# Side-chain changes in a nanobody directed at a DUF3347 domain-containing protein

The target was a DUF3347 domain-containing protein from Elizabethkingia.

Target sequence: MLQSTVDNVQTKKQTQTPFSVKEIISSYLSIKNALTKDDGEASAEAAKRLFETLENTNKDTLDQEKKSIFIDIYESMRENADHISTNAGNVEHQREHFALLSRDINDLTDSFGTADLKLYLDFCPMYNKQKGAVWISEKKEIINPYYGPKMSDCGSVKKEL

Starting nanobody, numbered sequentially along the chain: QVQLVESGGGSVQAGGSLRLSCAASGYTSRSYVMGWFRQAPGKEREGVAALITVIGEAYYADSVKGRFTVSLDNAKNTVYLQMNSLKPEDTALYYCAAGESPFPIWEDKDDYDYWGQGTQVTVSA

Predicted complex (target, then binder):
């Protein structure tokens, strides 16, 4: 029987994230990495973790302005994560929602920071009938989640977050 | 409600410069495209320049490339159009526009949800 003893760390001061920004970003990156491999099942499993993280987030520690911003982004992230998590057999559908989720994660980092992760905003201009799509990566190397191995080098880094 | 208010129009001789401003008020934090359209007498409204905000890239009509620059001041919620080397054919009513479409086509007016009233630019020979 495992004992949980001291990992109930209350982080207090500093530019702390009063909800699980790091866990949200980490789950998103797992979705991204699964899609770079055309792995719809791994993508869905990572999206389920993201969905559960969002369901368990305590918003009461945010001030009113931050709370309002988070709720807007939260509802969109939750919906897109749900669609990815329930579509393991349809990587193309997962990628459609991943494009929307990627914009949500960018908005999250603009408002709440990157939780000390080094992140890059990438863009592939060819996806979605040449309207393009963004994604966020922990690596500077371009490994495209929208085309997977078929065209893994489509894109460029647009900014460091 | 989002409101867009243009300013900076006026009359100038060919070769001159003008800077248009468009102040946005209301909720615009998730606008994905912001830009400028123009309508000359007897012509249809056409896209001039736009900024796809998430990637920070500007797009221009061929007729204005190298002469016009679009930019955004996020702190003031203001988009600008710097117009240099103006020509008489640039004479038009200039509109500011913003859109919340997640996948905008920058020159397609149907991807813009909010419009200003327009500001007149007149370029004399």
């Amino acid at each position: 029987m495992l004992q949980s003893t001291v990992d109930n760390v209350q982080t207090k001061k500093q530019t702390q994230t009063p909800f699980s920004v790091k866990e949200i970003i980490s789950s998103y990156l797992s979705i991204k990495n699964a899609l770079t491999k055309d792995d719809g099942e791994a993508s869905a499993e990572a999206a389920k973790r993201l969905f559960e993280t969002l369901e368990n987030t305590n918003k009461d520690t945010l001030d009113q302005e931050k709370k309002s911003i988070f709720i807007d982004i939260y509802e969109s992230m939750r919906e897109n994560a749900d669609h990815i998590s329930t579509n393991a057999g349809n990587v193309e559908h997962q990628r459609e929602h991943f494009a929307l989720l990627s914009r949500d994660i960018n908005d999250l980092t603009d408002s709440f920071g990157t939780a000390d992760l080094k992140l890059y905003l990438d863009f592939c201009p060819m996806y979605n009938k040449q309207k393009g799509a963004v994604w966020i990566s922990e690596k500077k190397e371009i490994i495209n989640p929208y085309y997977g191995p078929k065209m893994s080098d489509c894109g460029s880094v647009k900014k460091e977050l | 409600q989002v409101q867009l208010v243009e300013s900076g129009g006026g009359s100038v001789q060919a070769g001159g410069s003008l800077r248009l401003s468009c102040a946005a008020s209301g909720y615009t934090s998730r606008s994905y495209v912001m830009g400028w359209f123009r309508q000359a007498p007897g012509k249809e409204r056409e896209g001039v320049a736009a900024l796809i905000t998430v990637i920070g890239e500007a797009y221009y009509a061929d007729s204005v490339k190298g002469r016009f620059t679009v930019s955004l001041d996020n702190a003031k919620n203001t988009v600008y159009l710097q117009m240099n080397s103006l020509k008489p054919e640039d004479t038009a009513l200039y509109y500011c526009a913003a859109g919340e479409s997640p996948f905008p086509i920058w020159e397609d007016k149907d991807d813009y949800d909010y419009w200003g009233q327009g500001t007149q630019v007149t370029v004399s020979a």

All structures and outcomes described here are model predictions, and none was measured experimentally.

## Round 1: Y27H/P102A

Once Y27H/P102A was introduced, the binder was predicted to hold the target more loosely than the starting design, which remained the reference. In that design, Y27 of CDR1 had no consistent partner, whereas P102 of CDR3 rested against the target's L100 and formed a backbone hydrogen bond to its R103. The variant could not be placed reliably. Alanine offers less surface than proline and frees the backbone, making it the likelier cause, although the changes were not separated.

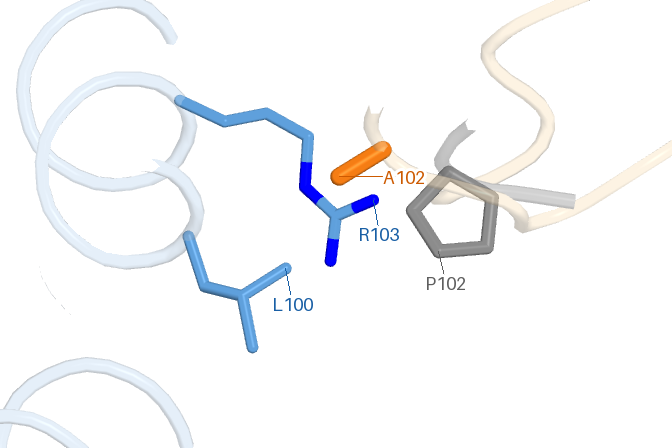
P102A beside target residues L100 and R103, with the old side chain in gray, the new one in orange and the target's residues in blue. Each close-up shows one of several predicted models, with close polar atoms joined by dashes; the discussion ignores those that don't recur across predictions.

## Round 2: V54A/P104A

With V54A/P104A, predicted binding improved, and this variant became the reference. In CDR2, V54 had lain against the target's V134, while the smaller alanine only grazed its N106, L121 and K159. In CDR3, position 104 exchanged a marginal contact with the target's R103 for one with its K131.

The binder also shifted as a whole. Its I52 and I55 gained packing against the target's F123 and L121, respectively, although P102 lost its backbone hydrogen bond and R30 approached the like-charged target R103. The benefit probably came from this reseating against nonpolar strand residues, but neither change could be credited alone.

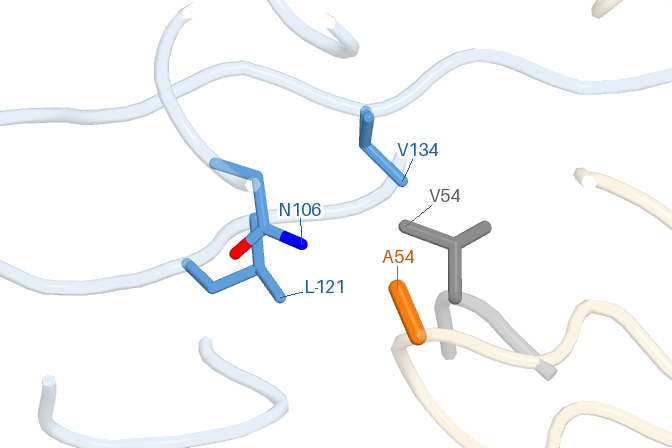
V54A with target residues N106, L121 and V134.

## Round 3: R30K

In the case of R30K, the modelled binding was far weaker, and the reference was kept. R30 of CDR1 had formed salt bridges with the target's D72, D104 and D107 and had lain along its I73. With lysine, no dependable binding geometry emerged. Positive charge alone was apparently insufficient: arginine's broad, flat guanidinium group can engage several carboxylates at once, an arrangement that lysine's compact amine reproduces poorly.

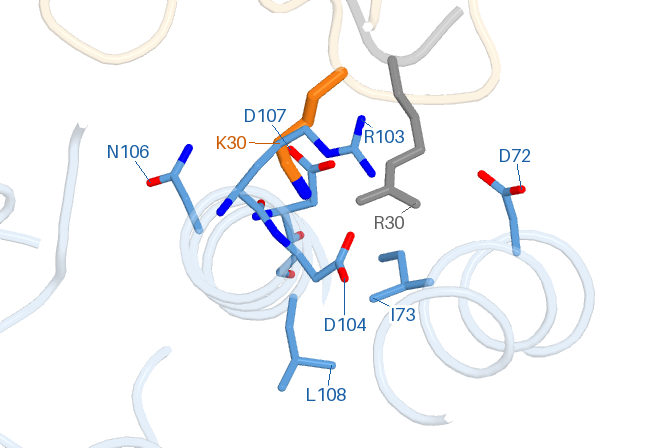
R30K, laid onto the earlier design's pose, among target residues including D72, I73, D104 and D107.

## Round 4: R30N/E100H

Relative to the reference, R30N/E100H greatly weakened the predicted association and was discarded. Asparagine is short and neutral, so it could not replace the salt bridges of R30. E100, in CDR3, had formed a backbone hydrogen bond to the target's R103, and histidine removed a negative charge near that arginine. The variant's placement was uncertain. Losing R30 could have been enough, leaving the effect of E100H unknown.

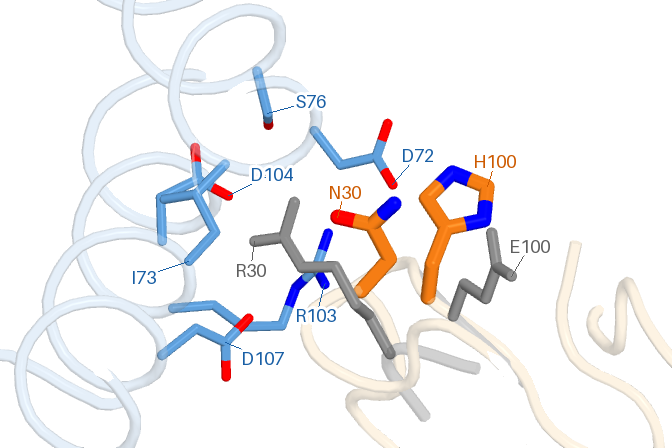
R30N/E100H with target residues including D72, R103, D104 and D107.

## Round 5: P102I

With P102I, the binder was expected to bind far less avidly, so the reference stood. P102 had packed against L100 on a target helix, and the isoleucine variant found no convincing position on the target. Because isoleucine is amply hydrophobic, the result suggested that proline's compact ring, or its restraint of the CDR3 backbone, mattered more than nonpolar surface. This reading also fitted the earlier variant containing alanine.

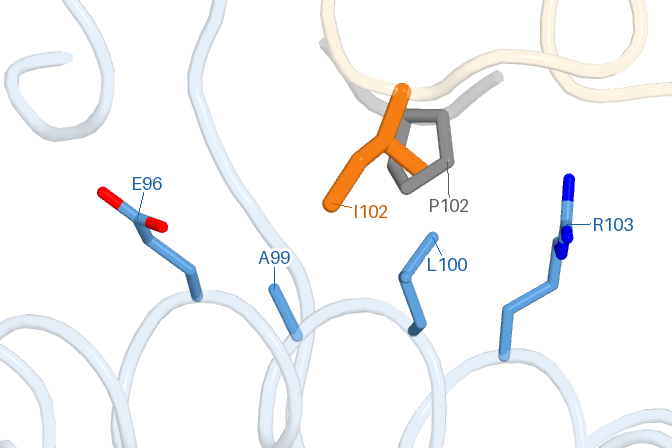
P102I with target residues E96, A99, L100 and R103.

## Round 6: Y27F/I52V

Once Y27F/I52V was in place, the computed binding was much looser, and neither change was retained. In the reference, the binder's Y27 had come to hydrogen-bond with the target's S68 and lean on its I69, while I52 met the target's F123. Phenylalanine lacks tyrosine's hydroxyl, and valine has less reach than isoleucine. Either subtraction might have mattered, but the complex was too uncertain to show which.

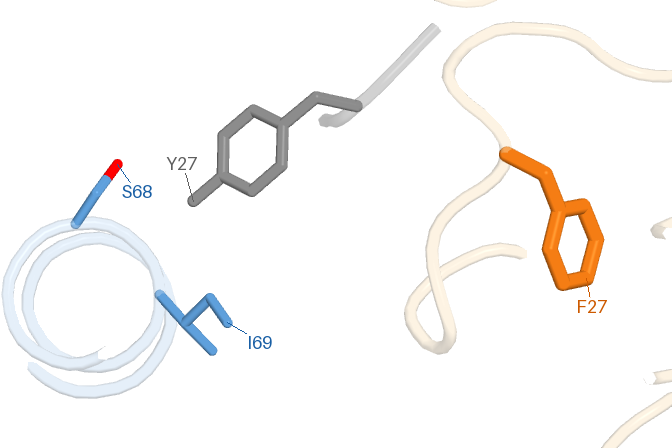
Y27F, laid onto the earlier design's pose, with target residues S68 and I69.

## Round 7: Y59R

With Y59R, predicted binding weakened sharply, and the reference was unchanged. Y59 of CDR2 had only brushed the target's F123 and K131, yet the arginine variant had no reliable placement. Such light contacts did not explain so large an effect. Repulsion from the target's K131, or lost aromatic support for the binder's own loops, remained possible causes.

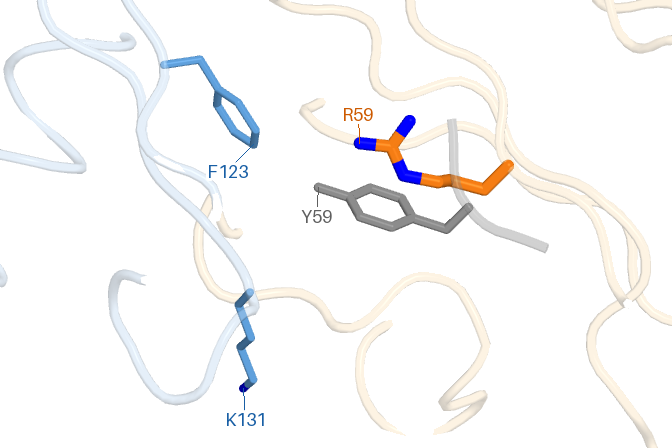
Y59R with target residues F123 and K131.

## Round 8: R30K/E57T

For R30K/E57T, the prediction was again far weaker binding, and the pair was set aside. Besides altering the arginine at the target's aspartate cluster, it replaced E57 of CDR2, which had packed on the target's F123 and formed a salt bridge with its K158. Threonine cannot supply that charge pairing. No trustworthy complex resulted, but since R30K alone had been so damaging, little could be concluded about E57T.

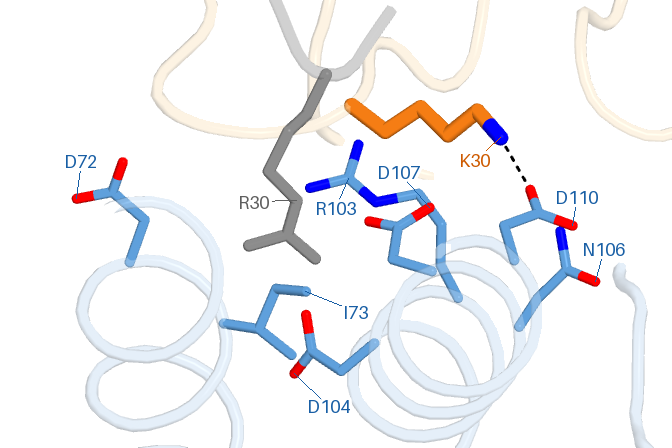
R30K with target residues including D72, R103, D104 and D107.

## Round 9: R30Y

Relative to the reference, R30Y severely weakened the modelled association and was not adopted. Tyrosine might in principle cover the target's I73 and donate a hydrogen bond, but it has no positive charge to offer D72, D104 and D107. The binder no longer settled into a well-defined position. Together with the lysine and asparagine variants, this pointed to a need for both the charge and the shape of arginine.

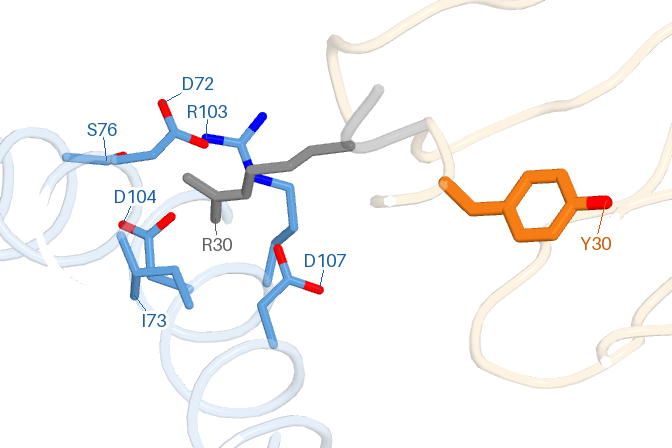
R30Y, laid onto the earlier design's pose, with target residues including D72, I73, D104 and D107.

## Round 10: Y27F/Y32H

With Y27F/Y32H, the binder was expected to bind much less avidly, and the reference was retained. Both changes lay in CDR1. The first again removed the hydroxyl available to the target's S68, and the second put a smaller, more polar ring where Y32 had rested against the target's R103. Tyrosine's aromatic face generally suits arginine well. However, the variant's placement was unresolved, and the loss could not be assigned to either position.

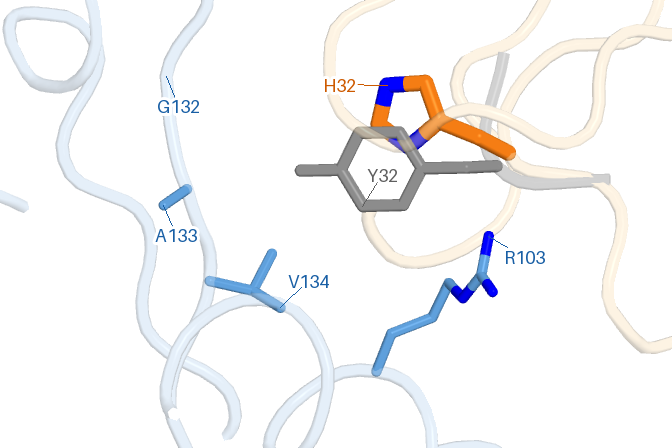
Y32H with target residues R103, G132, A133 and V134.

## Round 11: Y27S/Y32D

Once Y27S/Y32D was introduced, the binder was predicted to hold the target far more loosely, and the variant was dropped. It removed the rings that had met the target's I69 and R103, and no credible binding mode remained. Aspartate could in principle pair with R103, but any such attraction apparently failed to compensate for the combined loss of the tyrosines.

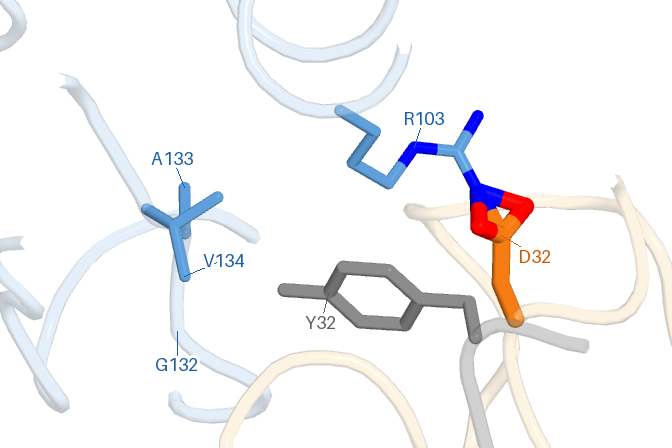
Y32D with target residues R103, G132, A133 and V134.

## Round 12: A104L

With A104L, computed binding weakened, so alanine stayed in the reference. The binder's A104 had made only glancing contact with the target's K131, and the leucine variant could not be positioned with confidence. The contacts offered no clear explanation. As proline had also occupied this position in a lower-ranked design, a small, unrestrictive residue may have suited the CDR3 loop.

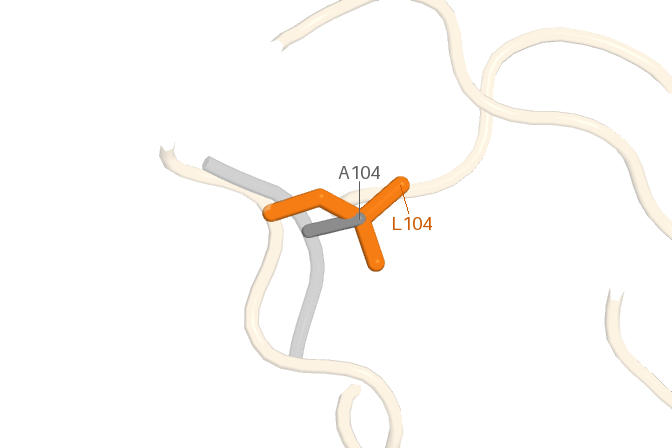
A104L, with no target residue close enough to be drawn.

## Round 13: E57H/F103W

As for E57H/F103W, predicted binding was about the same as that of the reference, which was kept. The binder's H57 still packed on the target's F123 but lacked the salt bridge to K158. In CDR3, W103 preserved the packing of F103 against the target's E96, A99, L100 and N128. It lost a backbone hydrogen bond to the target's K131 and gained a hydrogen bond to the backbone of E96. The site thus appeared to accommodate a larger aromatic ring, although a gain from one change could have masked a loss from the other.

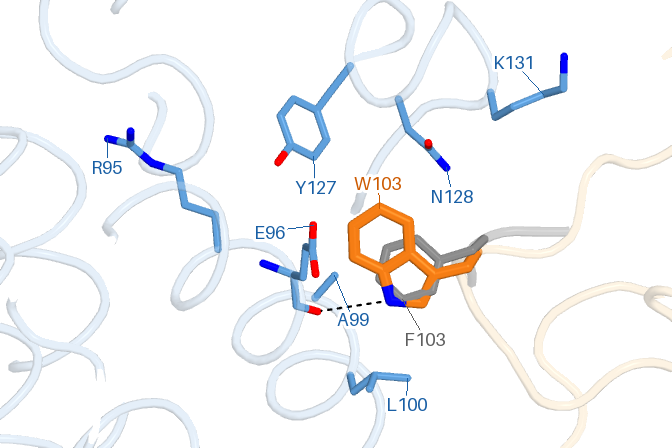
F103W with target residues including E96, A99, L100, N128 and K131.

## Round 14: A54P/I55V

Relative to the reference, A54P/I55V strengthened the predicted association, and both changes were carried forward. Like the alanine before it, the binder's P54 only skimmed the target's N106, L121 and K159. V55 maintained contact with the target's L121, F123 and K158 while giving up V134, and the binder's P102 gained packing against the target's R103. Proline may have stiffened CDR2, or valine may have fitted the strands more closely, but their contributions were not isolated.

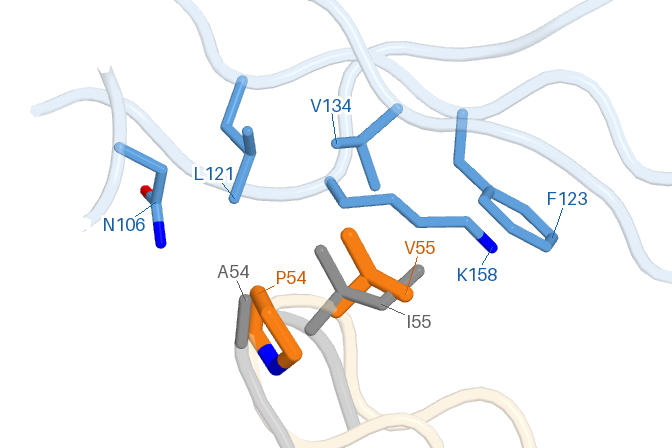
A54P/I55V with target residues N106, L121, F123, V134 and K158.

## Round 15: Y32W

With Y32W, the binder was expected to bind far less avidly than the new reference, and tyrosine was retained. Tryptophan touched the same target residues, R103 and V134, but CDR3 was disturbed. The binder's P102 lost its packing on the target's R103, and F103 lost the target's A99, despite gaining a backbone hydrogen bond to K131. The larger ring plausibly displaced the neighbouring loop, showing how a change can preserve its own contacts while costing others.

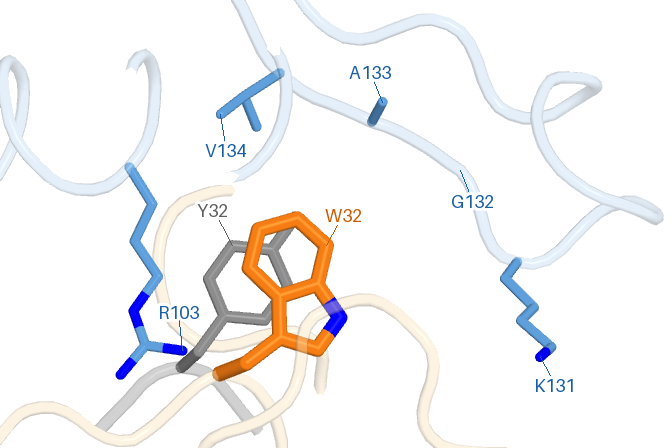
Y32W with target residues R103, K131, G132, A133 and V134.

## Round 16: Y32W/E100Y

Once Y32W/E100Y was introduced, the modelled binding was far looser, and the reference stood. The binder's Y32 had packed on the target's R103 and V134, and E100 had made a backbone hydrogen bond to the same arginine. Enlarging both left the binder without a reliable placement. Crowding around R103 was a reasonable interpretation, although Y32W had already produced a large loss by itself.

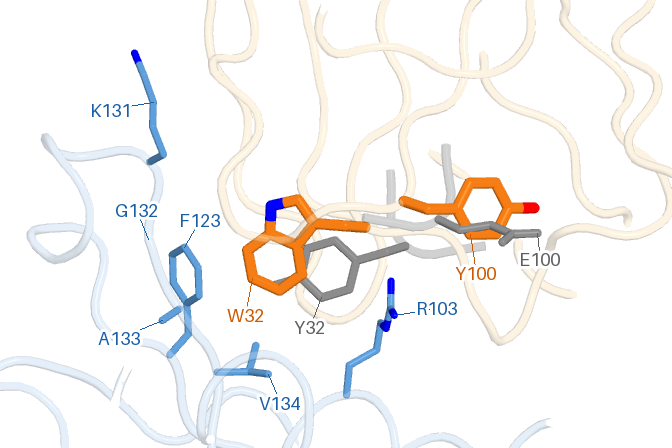
Y32W/E100Y with target residues including R103, K131 and V134.

## Round 17: E100Y

With E100Y alone, predicted binding weakened, and glutamate was kept. The backbone hydrogen bond to the target's R103 survived, as is possible for a main-chain interaction, but the binder's F103 lost its packing against the target's A99. Glutamate may therefore have helped by maintaining the shape of CDR3 or by offering negative charge near the target's arginine.

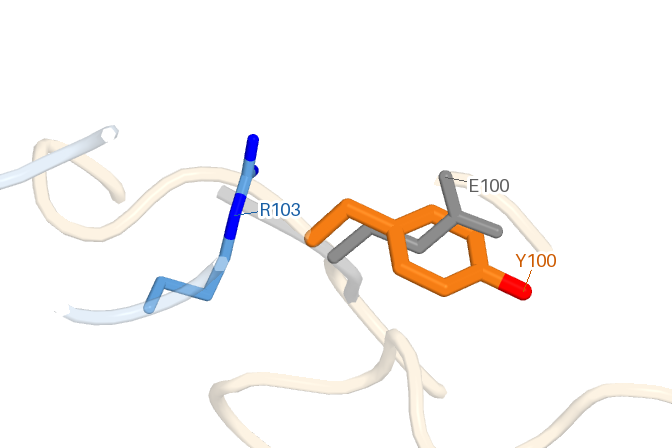
E100Y with target residue R103.

## Round 18: I105D

In the case of I105D, the binder was predicted to bind more tightly, and the variant became the reference. I105 of CDR3 had packed against the target's K131, whereas aspartate made only slight contact with it. Meanwhile, the binder's F103 gained a backbone hydrogen bond to K131. No salt bridge appeared, so the improvement may have reflected general attraction to the lysine or room for the loop to settle. The hydrogen bond was unlikely to be the whole explanation, since it had also appeared with Y32W.

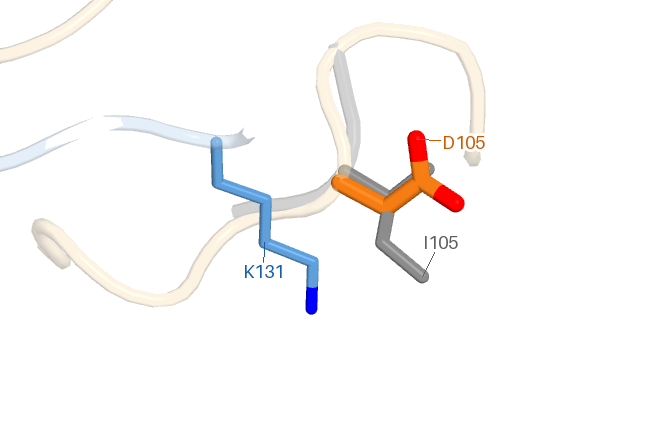
I105D with target residue K131.

## The resulting design

The best design carried V54P/I55V/P104A/I105D relative to the start. Its predicted binding was far better than that of the starting nanobody, although the modelled interface was only moderately confident.

Final sequence: QVQLVESGGGSVQAGGSLRLSCAASGYTSRSYVMGWFRQAPGKEREGVAALITPVGEAYYADSVKGRFTVSLDNAKNTVYLQMNSLKPEDTALYYCAAGESPFADWEDKDDYDYWGQGTQVTVSA

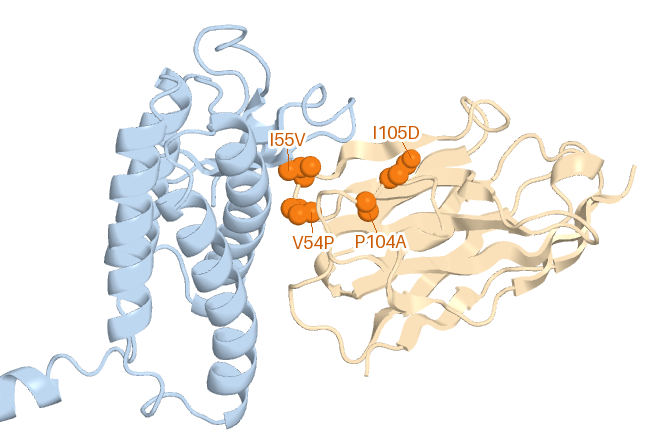
The whole final complex, with the target in pale blue, the binder in pale orange and the side chains that differ from the start as orange spheres.

## What the predictions favored

On the target's helices, the predictions favored arginine at binder position 30, lying along I73 and pairing with D104 and D107. Around the target's L100 and R103, they favored the binder's Y32, E100 and P102, with an aromatic residue at position 103 against the target's E96, A99, L100 and N128. The binder's Y27 also seemed worth preserving, although it was never changed alone.

The target's strand surface, comprising L121, F123 and V134, suited compact nonpolar side chains. The best design supplied I52 and V55, the latter again touching V134, with proline at position 54. Its E57 paired with the target's K158, though that salt bridge did not appear indispensable. Near the target's K131, alanine was favored at binder position 104 and aspartate at 105.

The predictions argued against replacing the binder's R30, even with lysine, exchanging P102 for isoleucine, introducing arginine at position 59, or adding bulk at positions 32, 100 and 104. Overall, they favored preserving the main charged and aromatic contacts while making modest adjustments to the loop residues beside them.